Binder mutations against plasmid maintenance system killer protein

The target is the plasmid maintenance system killer protein from Alphaproteobacteria.

Target sequence: MLRSFKHKGLAELWETGKTGKVDAKLQSRILRRMDALDAAARPEDVNLPGFDFHALKGFDPTRYTMHVNGPWCITFAFEAGDAVAIDLENYH

Starting minibinder: MSLYDELRKYIRESRPRSPPEVMTRRIFYRIVGPVEGPEEFAERELERLVKIAEELKKQGLSNIEIYLVVTELAEEVRAEIERRRRQ

Structure prediction before any mutation:
Amino acid sequence: MLRSFKHKGLAELWETGKTGKVDAKLQSRILRRMDALDAAARPEDVNLPGFDFHALKGFDPTRYTMHVNGPWCITFAFEAGDAVAIDLENYH
Amino acid sequence: MSLYDELRKYIRESRPRSPPEVMTRRIFYRIVGPVEGPEEFAERELERLVKIAEELKKQGLSNIEIYLVVTELAEEVRAEIERRRRQ
Repeated sequence: MLRSFKHKGLAELWETGKTGKVDAKLQSRILRRMDALDAAARPEDVNLPGFDFHALKGFDPTRYTMHVNGPWCITFAFEAGDAVAIDLENYH
Repeated sequence: MSLYDELRKYIRESRPRSPPEVMTRRIFYRIVGPVEGPEEFAERELERLVKIAEELKKQGLSNIEIYLVVTELAEEVRAEIERRRRQ
């Protein structure tokens, strides 16, 4: 389940289906990925084809990433079966 | 109110945690909604997917497993709508 967001545009997108804070070209792919993350009980559940899921080094608690498109990734941590501190980051 | 308007309203009013029916309706809207196929066909296919998701939950499948099945089935519904348009 998606419990908390660092990125307000992702929170709006999840709650309403749209936002002005995220490039319109990314919103469909982001929503599809957030649907998977909402269904996840543990981070490894979103290790799916095309997501390029992996753990990021240097974080406590561990943060994970999944690829959206181009340099854009969704990052998150997991806490008691929920995705928390969900963010949208540019990784060039 | 059209099926797609009802699904959009359902997403706005849904809680973040979702039983299999709510998850299925959300996924269906995201995949099938953009092509807005014939509503009678879409309604029958949505009802079928909801029943499958509920049955899979009863069988003990996890939410991510149900997500994968429902997503695949919704993609097939979208593909069928697109095929009919080309004919």

Nothing here is measured: all structures and effects on binding are a model's predictions.

Step 1. What does R30M, in the binder's helix 2, do to the starting design?

Result: Predicted affinity is much lower. R30 lies against target L31 and forms a salt bridge with target D35. Methionine cannot pair with that acid, which may be why the model finds no reliable placement. The starting design remains the current lead.

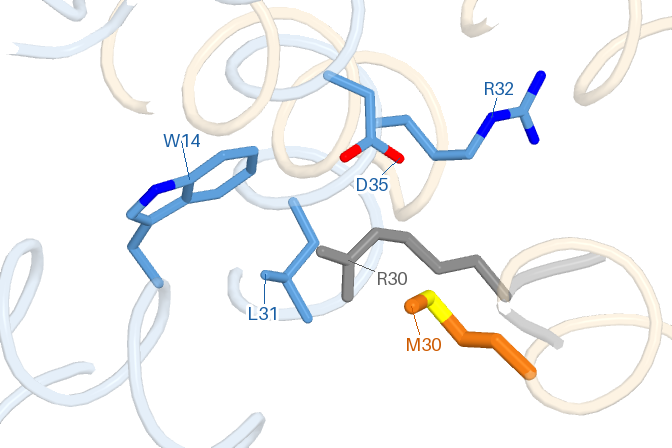
R30M overlaid on the earlier pose, with the old side chain gray, the new one orange and target W14, L31, R32 and D35 blue. Here and below, any dashes link polar atoms that lie close in one sampled model; the text counts only contacts that most of the models share.

Step 2. How does I31T, also in helix 2, fare?

Result: It comes out ahead in the prediction and becomes the current lead. Isoleucine only rests against target R32, whereas threonine hydrogen-bonds to it, plausibly a better match for a charged neighbour. Binder Y67 and T71 also gain packing against R32, and binder I27 against target D35.

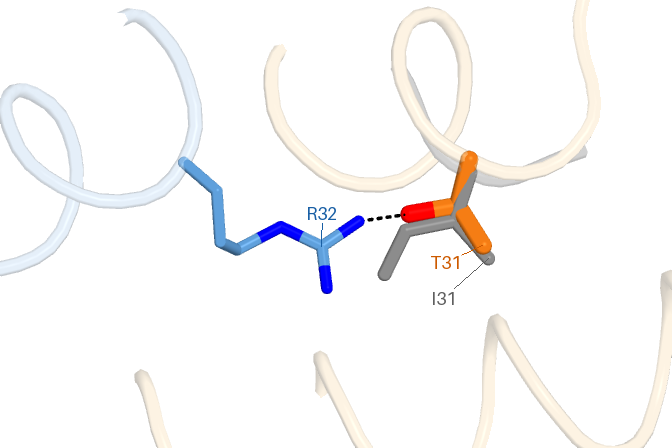
I31T beside target R32.

Step 3. What follows from T71H in helix 4?

Result: The variant is a far poorer predicted binder and is dropped. Histidine keeps the contact with target R32 and adds a hydrogen bond, but binder Y67 and I27 lose their packing on target R32 and D35 respectively. The larger ring may disturb the surrounding fit.

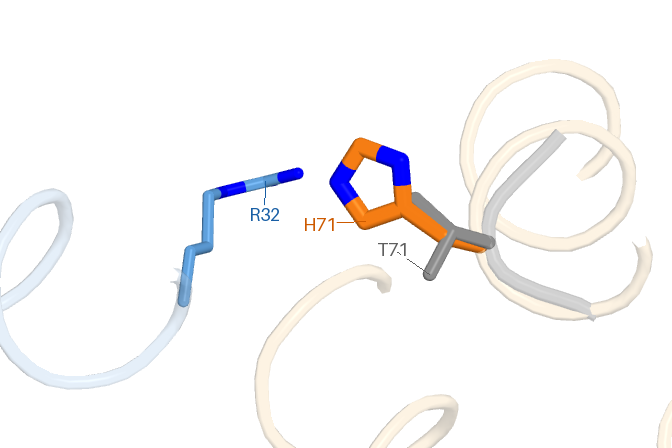
T71H beside target R32.

Step 4. How does I64Y in helix 4 compare with the current lead?

Result: It falls far behind in the prediction, so I64 stays. Isoleucine touches target A36 and D45; tyrosine trades A36 for A39 and hydrogen-bonds to the D45 backbone. Despite gains elsewhere, binder I27, T31 and N63 lose contacts, suggesting that the ring is too bulky here.

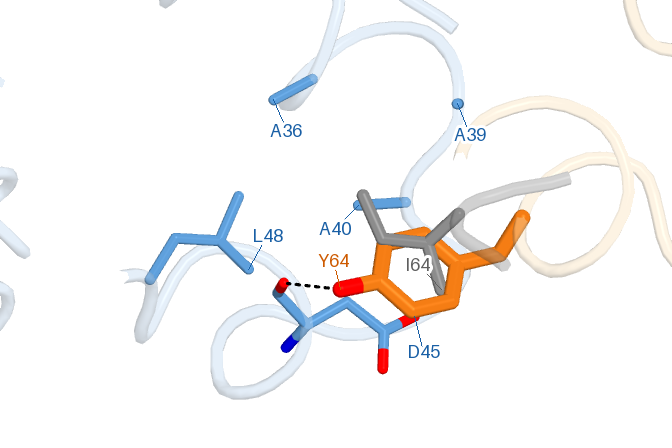
I64Y among target A36, A39, A40, D45 and L48.

Step 5. What about T71S in helix 4?

Result: Predicted affinity is lower, and T71 is kept. Serine lacks threonine's methyl group and loses contact with target R32. Binder T31's hydrogen bond and some packing by I27 and Y67 go too, so the methyl may help position that arginine.

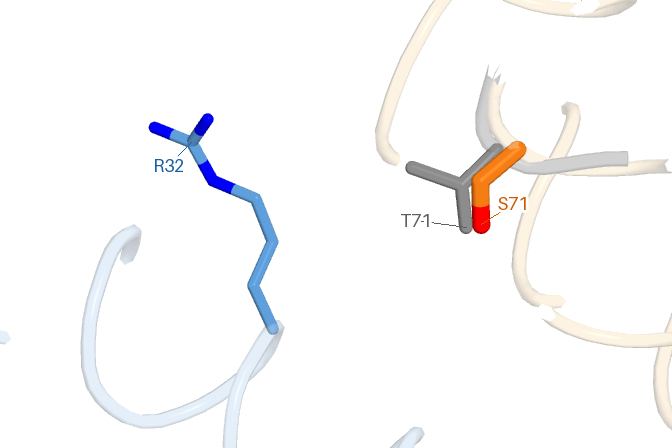
T71S near target R32.

Step 6. What is the effect of R12M in helix 1?

Result: The prediction is essentially unchanged, and the current lead stands. Neither side chain makes lasting contact with the target, which probably explains the indifference.

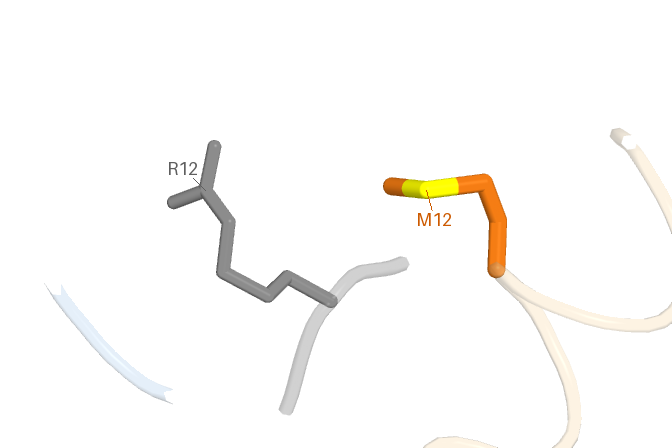
R12M, with the old binder overlaid on the new pose and no target residue near enough to draw.

Step 7. How does Y67F in helix 4 turn out?

Result: It comes out about level in the prediction and is not adopted. Phenylalanine loses tyrosine's hydrogen bond to the backbone of target R32 but still sits against R32, D35 and A36. The hydroxyl appears dispensable.

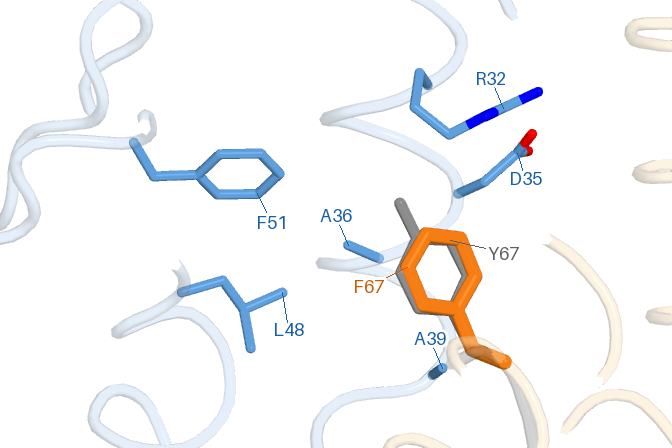
Y67F among target R32, D35, A36, A39, L48 and F51.

Step 8. And Y67S at the same position?

Result: Predicted affinity is far lower, so Y67 stays. The model cannot settle on a bound arrangement. Serine offers a hydroxyl but no ring, which suggests that covering target R32, D35 and A36 is what counts.

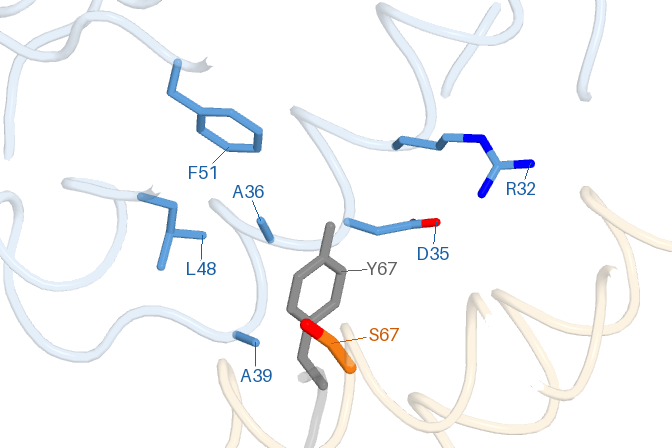
Y67S among target R32, D35, A36, A39, L48 and F51.

Step 9. What does R15T, in a binder loop, do?

Result: It gives a much poorer predicted binder and is discarded. The arginine's salt bridge to target E15 disappears, and threonine finds no lasting partner. A new bridge from binder R26 to target D35 apparently does not compensate.

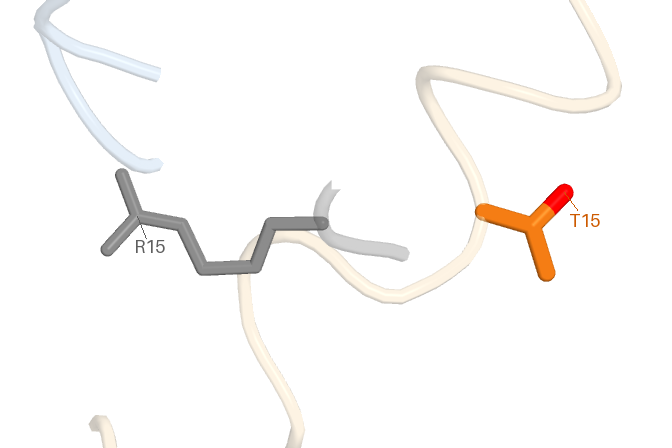
R15T, with the old binder overlaid on the new pose.

Step 10. How does the nearby loop mutation R17L fare?

Result: Predicted affinity hardly moves, and R17 is retained. Leucine gives up the arginine's contact with target M1 and salt bridge to target D82. The binder shifts and its I27 leaves target D35, so none of these contacts seems essential.

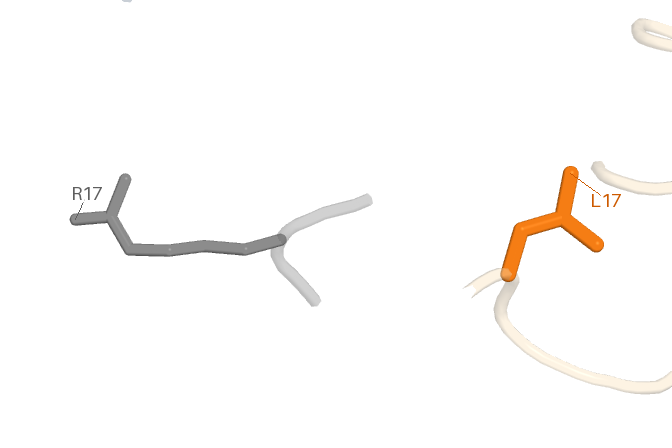
R17L, with the old binder overlaid on the new pose.

Step 11. What happens with Y67W in helix 4?

Result: It comes out behind in the prediction and is set aside. Tryptophan keeps the packing and reaches target A39 and L48 as well, but the hydrogen bonds from binder positions 67 and 31 to target R32 are lost. Since phenylalanine manages without the first, the likelier cause is bulk that unsettles neighbouring contacts.

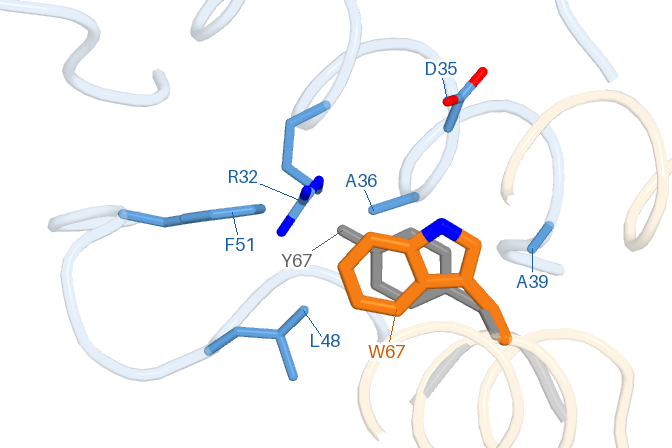
Y67W among target R32, D35, A36, A39, L48 and F51.

Step 12. What does P19F in helix 2 bring?

Result: Predicted affinity is higher, and this variant, which also carries I31T, becomes the current lead. Proline has no stable target contact, while phenylalanine lies against target M1, D38 and A39. The binder shifts and its R17 loses the bridge to target D82, but the added packing seems to outweigh this.

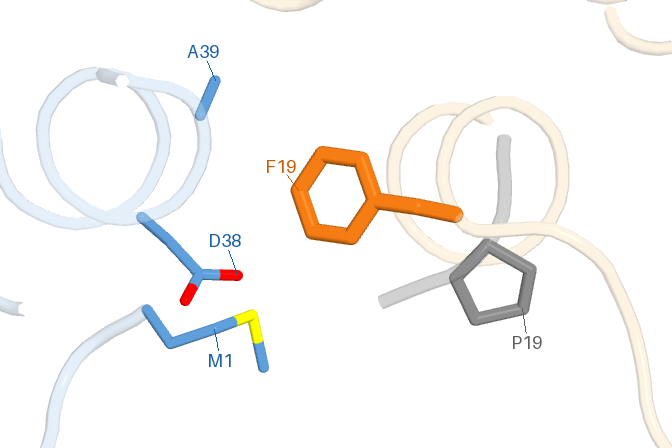
P19F with target M1, D38 and A39.

Step 13. How does R26K in helix 2 compare?

Result: It is a far poorer predicted binder, so R26 stays. Arginine rests on target W14 and forms a salt bridge with target D38; with lysine, no dependable complex emerges. Charge alone seems insufficient, perhaps because arginine's reach and flat end group matter.

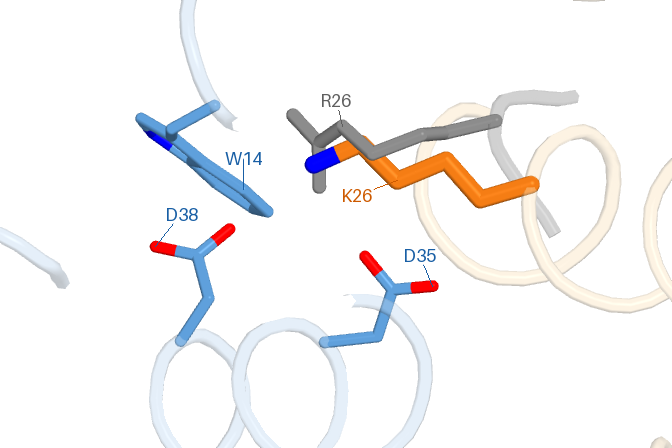
R26K with target W14, D35 and D38.

Step 14. What is the effect of R30H in helix 2?

Result: It roughly ties with the current lead in the prediction and is not carried forward. Histidine keeps the packing on target L31 and D35, adds W14, and replaces the D35 salt bridge with a hydrogen bond. Binder R26 trades its bridge to target D38 for a bond to the W14 backbone, and binder Y29 engages target T16 and G17. Gains and losses may cancel.

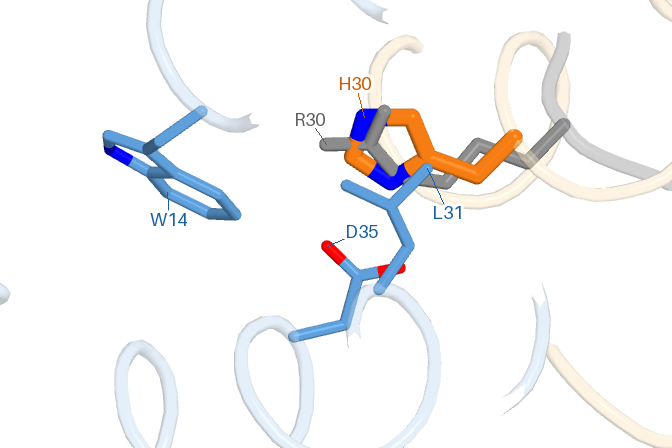
R30H with target W14, L31 and D35.

Step 15. What about E13D in helix 1?

Result: Predicted affinity is about the same, leaving the current lead in place. The mutation shortens an acidic side chain, and neither version steadily touches the target.

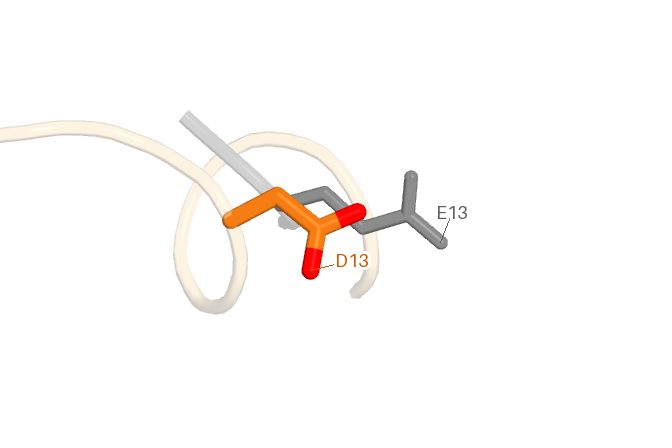
E13D, with no target residue near enough to draw.

Step 16. How does R26E in helix 2 turn out?

Result: The prediction puts it far behind, and it is dropped. The binder has no convincing placement. Glutamate brings a negative charge where arginine pairs with target D38, so repulsion may add to the cost of losing arginine's shape.

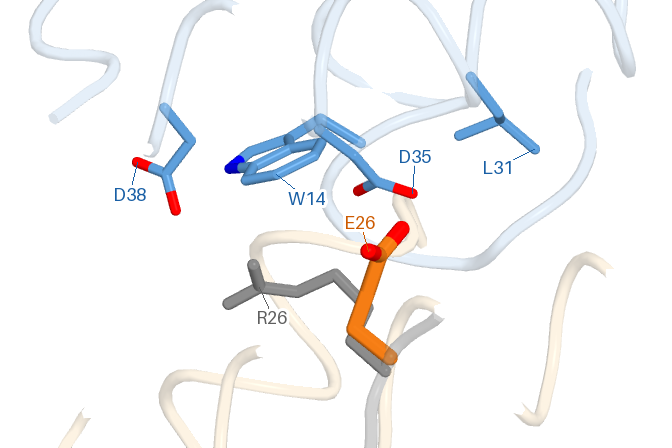
R26E overlaid on the earlier pose, with target W14, L31, D35 and D38.

Step 17. What does R30M in helix 2 do with I31T and P19F present?

Result: Predicted affinity is again much lower, and R30 stays. The bound position is uncertain, so the two adopted mutations apparently cannot make up for removing a polar partner of target D35.

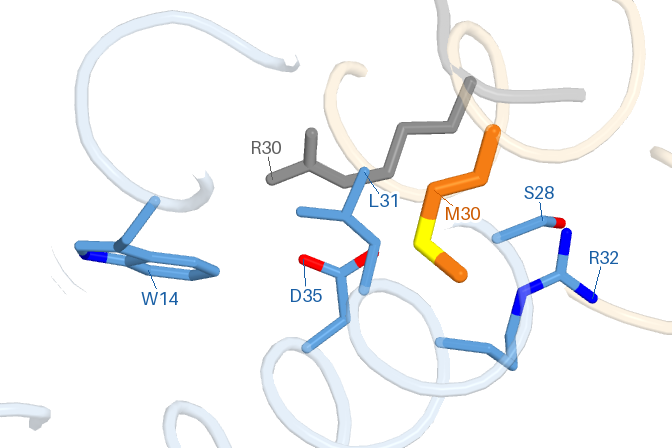
R30M overlaid on the earlier pose, with target W14, S28, L31, R32 and D35.

Step 18. How does R30Q fare at that position?

Result: It is a much poorer predicted binder and is not kept. No trustworthy complex is modelled, so contacts cannot show why. Glutamine can hydrogen-bond, but may lack the fit of arginine or histidine against target L31 and D35.

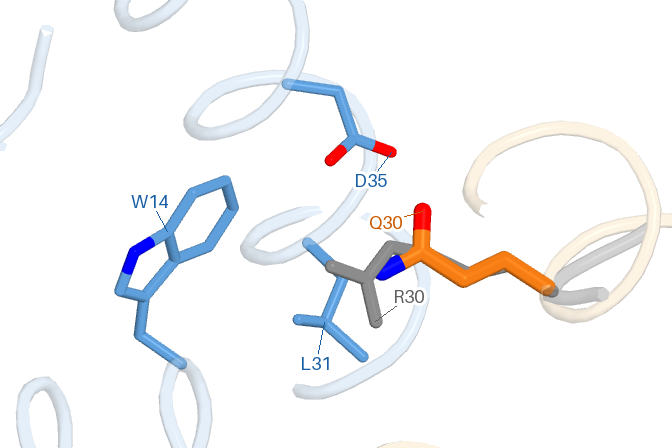
R30Q overlaid on the earlier pose, with target W14, L31 and D35.

The best design overall carries I31T and P19F, and its predicted affinity is far higher than the starting design's.

Final sequence: MSLYDELRKYIRESRPRSFPEVMTRRIFYRTVGPVEGPEEFAERELERLVKIAEELKKQGLSNIEIYLVVTELAEEVRAEIERRRRQ

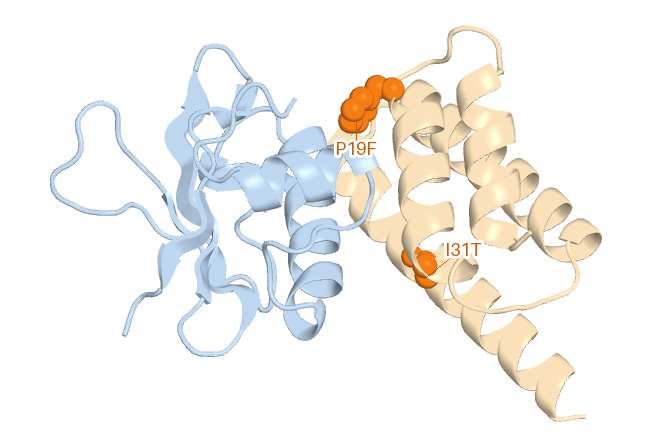
The final complex, with the target pale blue, the binder pale orange and the I31T and P19F side chains as orange spheres.

The predictions favor a binder whose helices 2 and 4 cover the target helix running from L31 to A39. On helix 2, they favor phenylalanine at 19 against target M1, D38 and A39, arginine at 26 by target W14 and D38, arginine or histidine at 30 for target D35, and threonine at 31 to hydrogen-bond with target R32.

On helix 4, they favor isoleucine at 64, tyrosine or phenylalanine at 67, and threonine at 71. Binder N63, L68 and E75 meet target A39, L48 and R32 respectively, though no step varies them. Binder R15 appears worth keeping, while positions 12, 13 and 17 tolerate the mutations tried.

The predictions disfavor threonine at binder position 15, lysine or glutamate at 26, methionine or glutamine at 30, serine at 67 or 71, and extra bulk at 64, 67 or 71, even when the larger side chain makes new contacts of its own.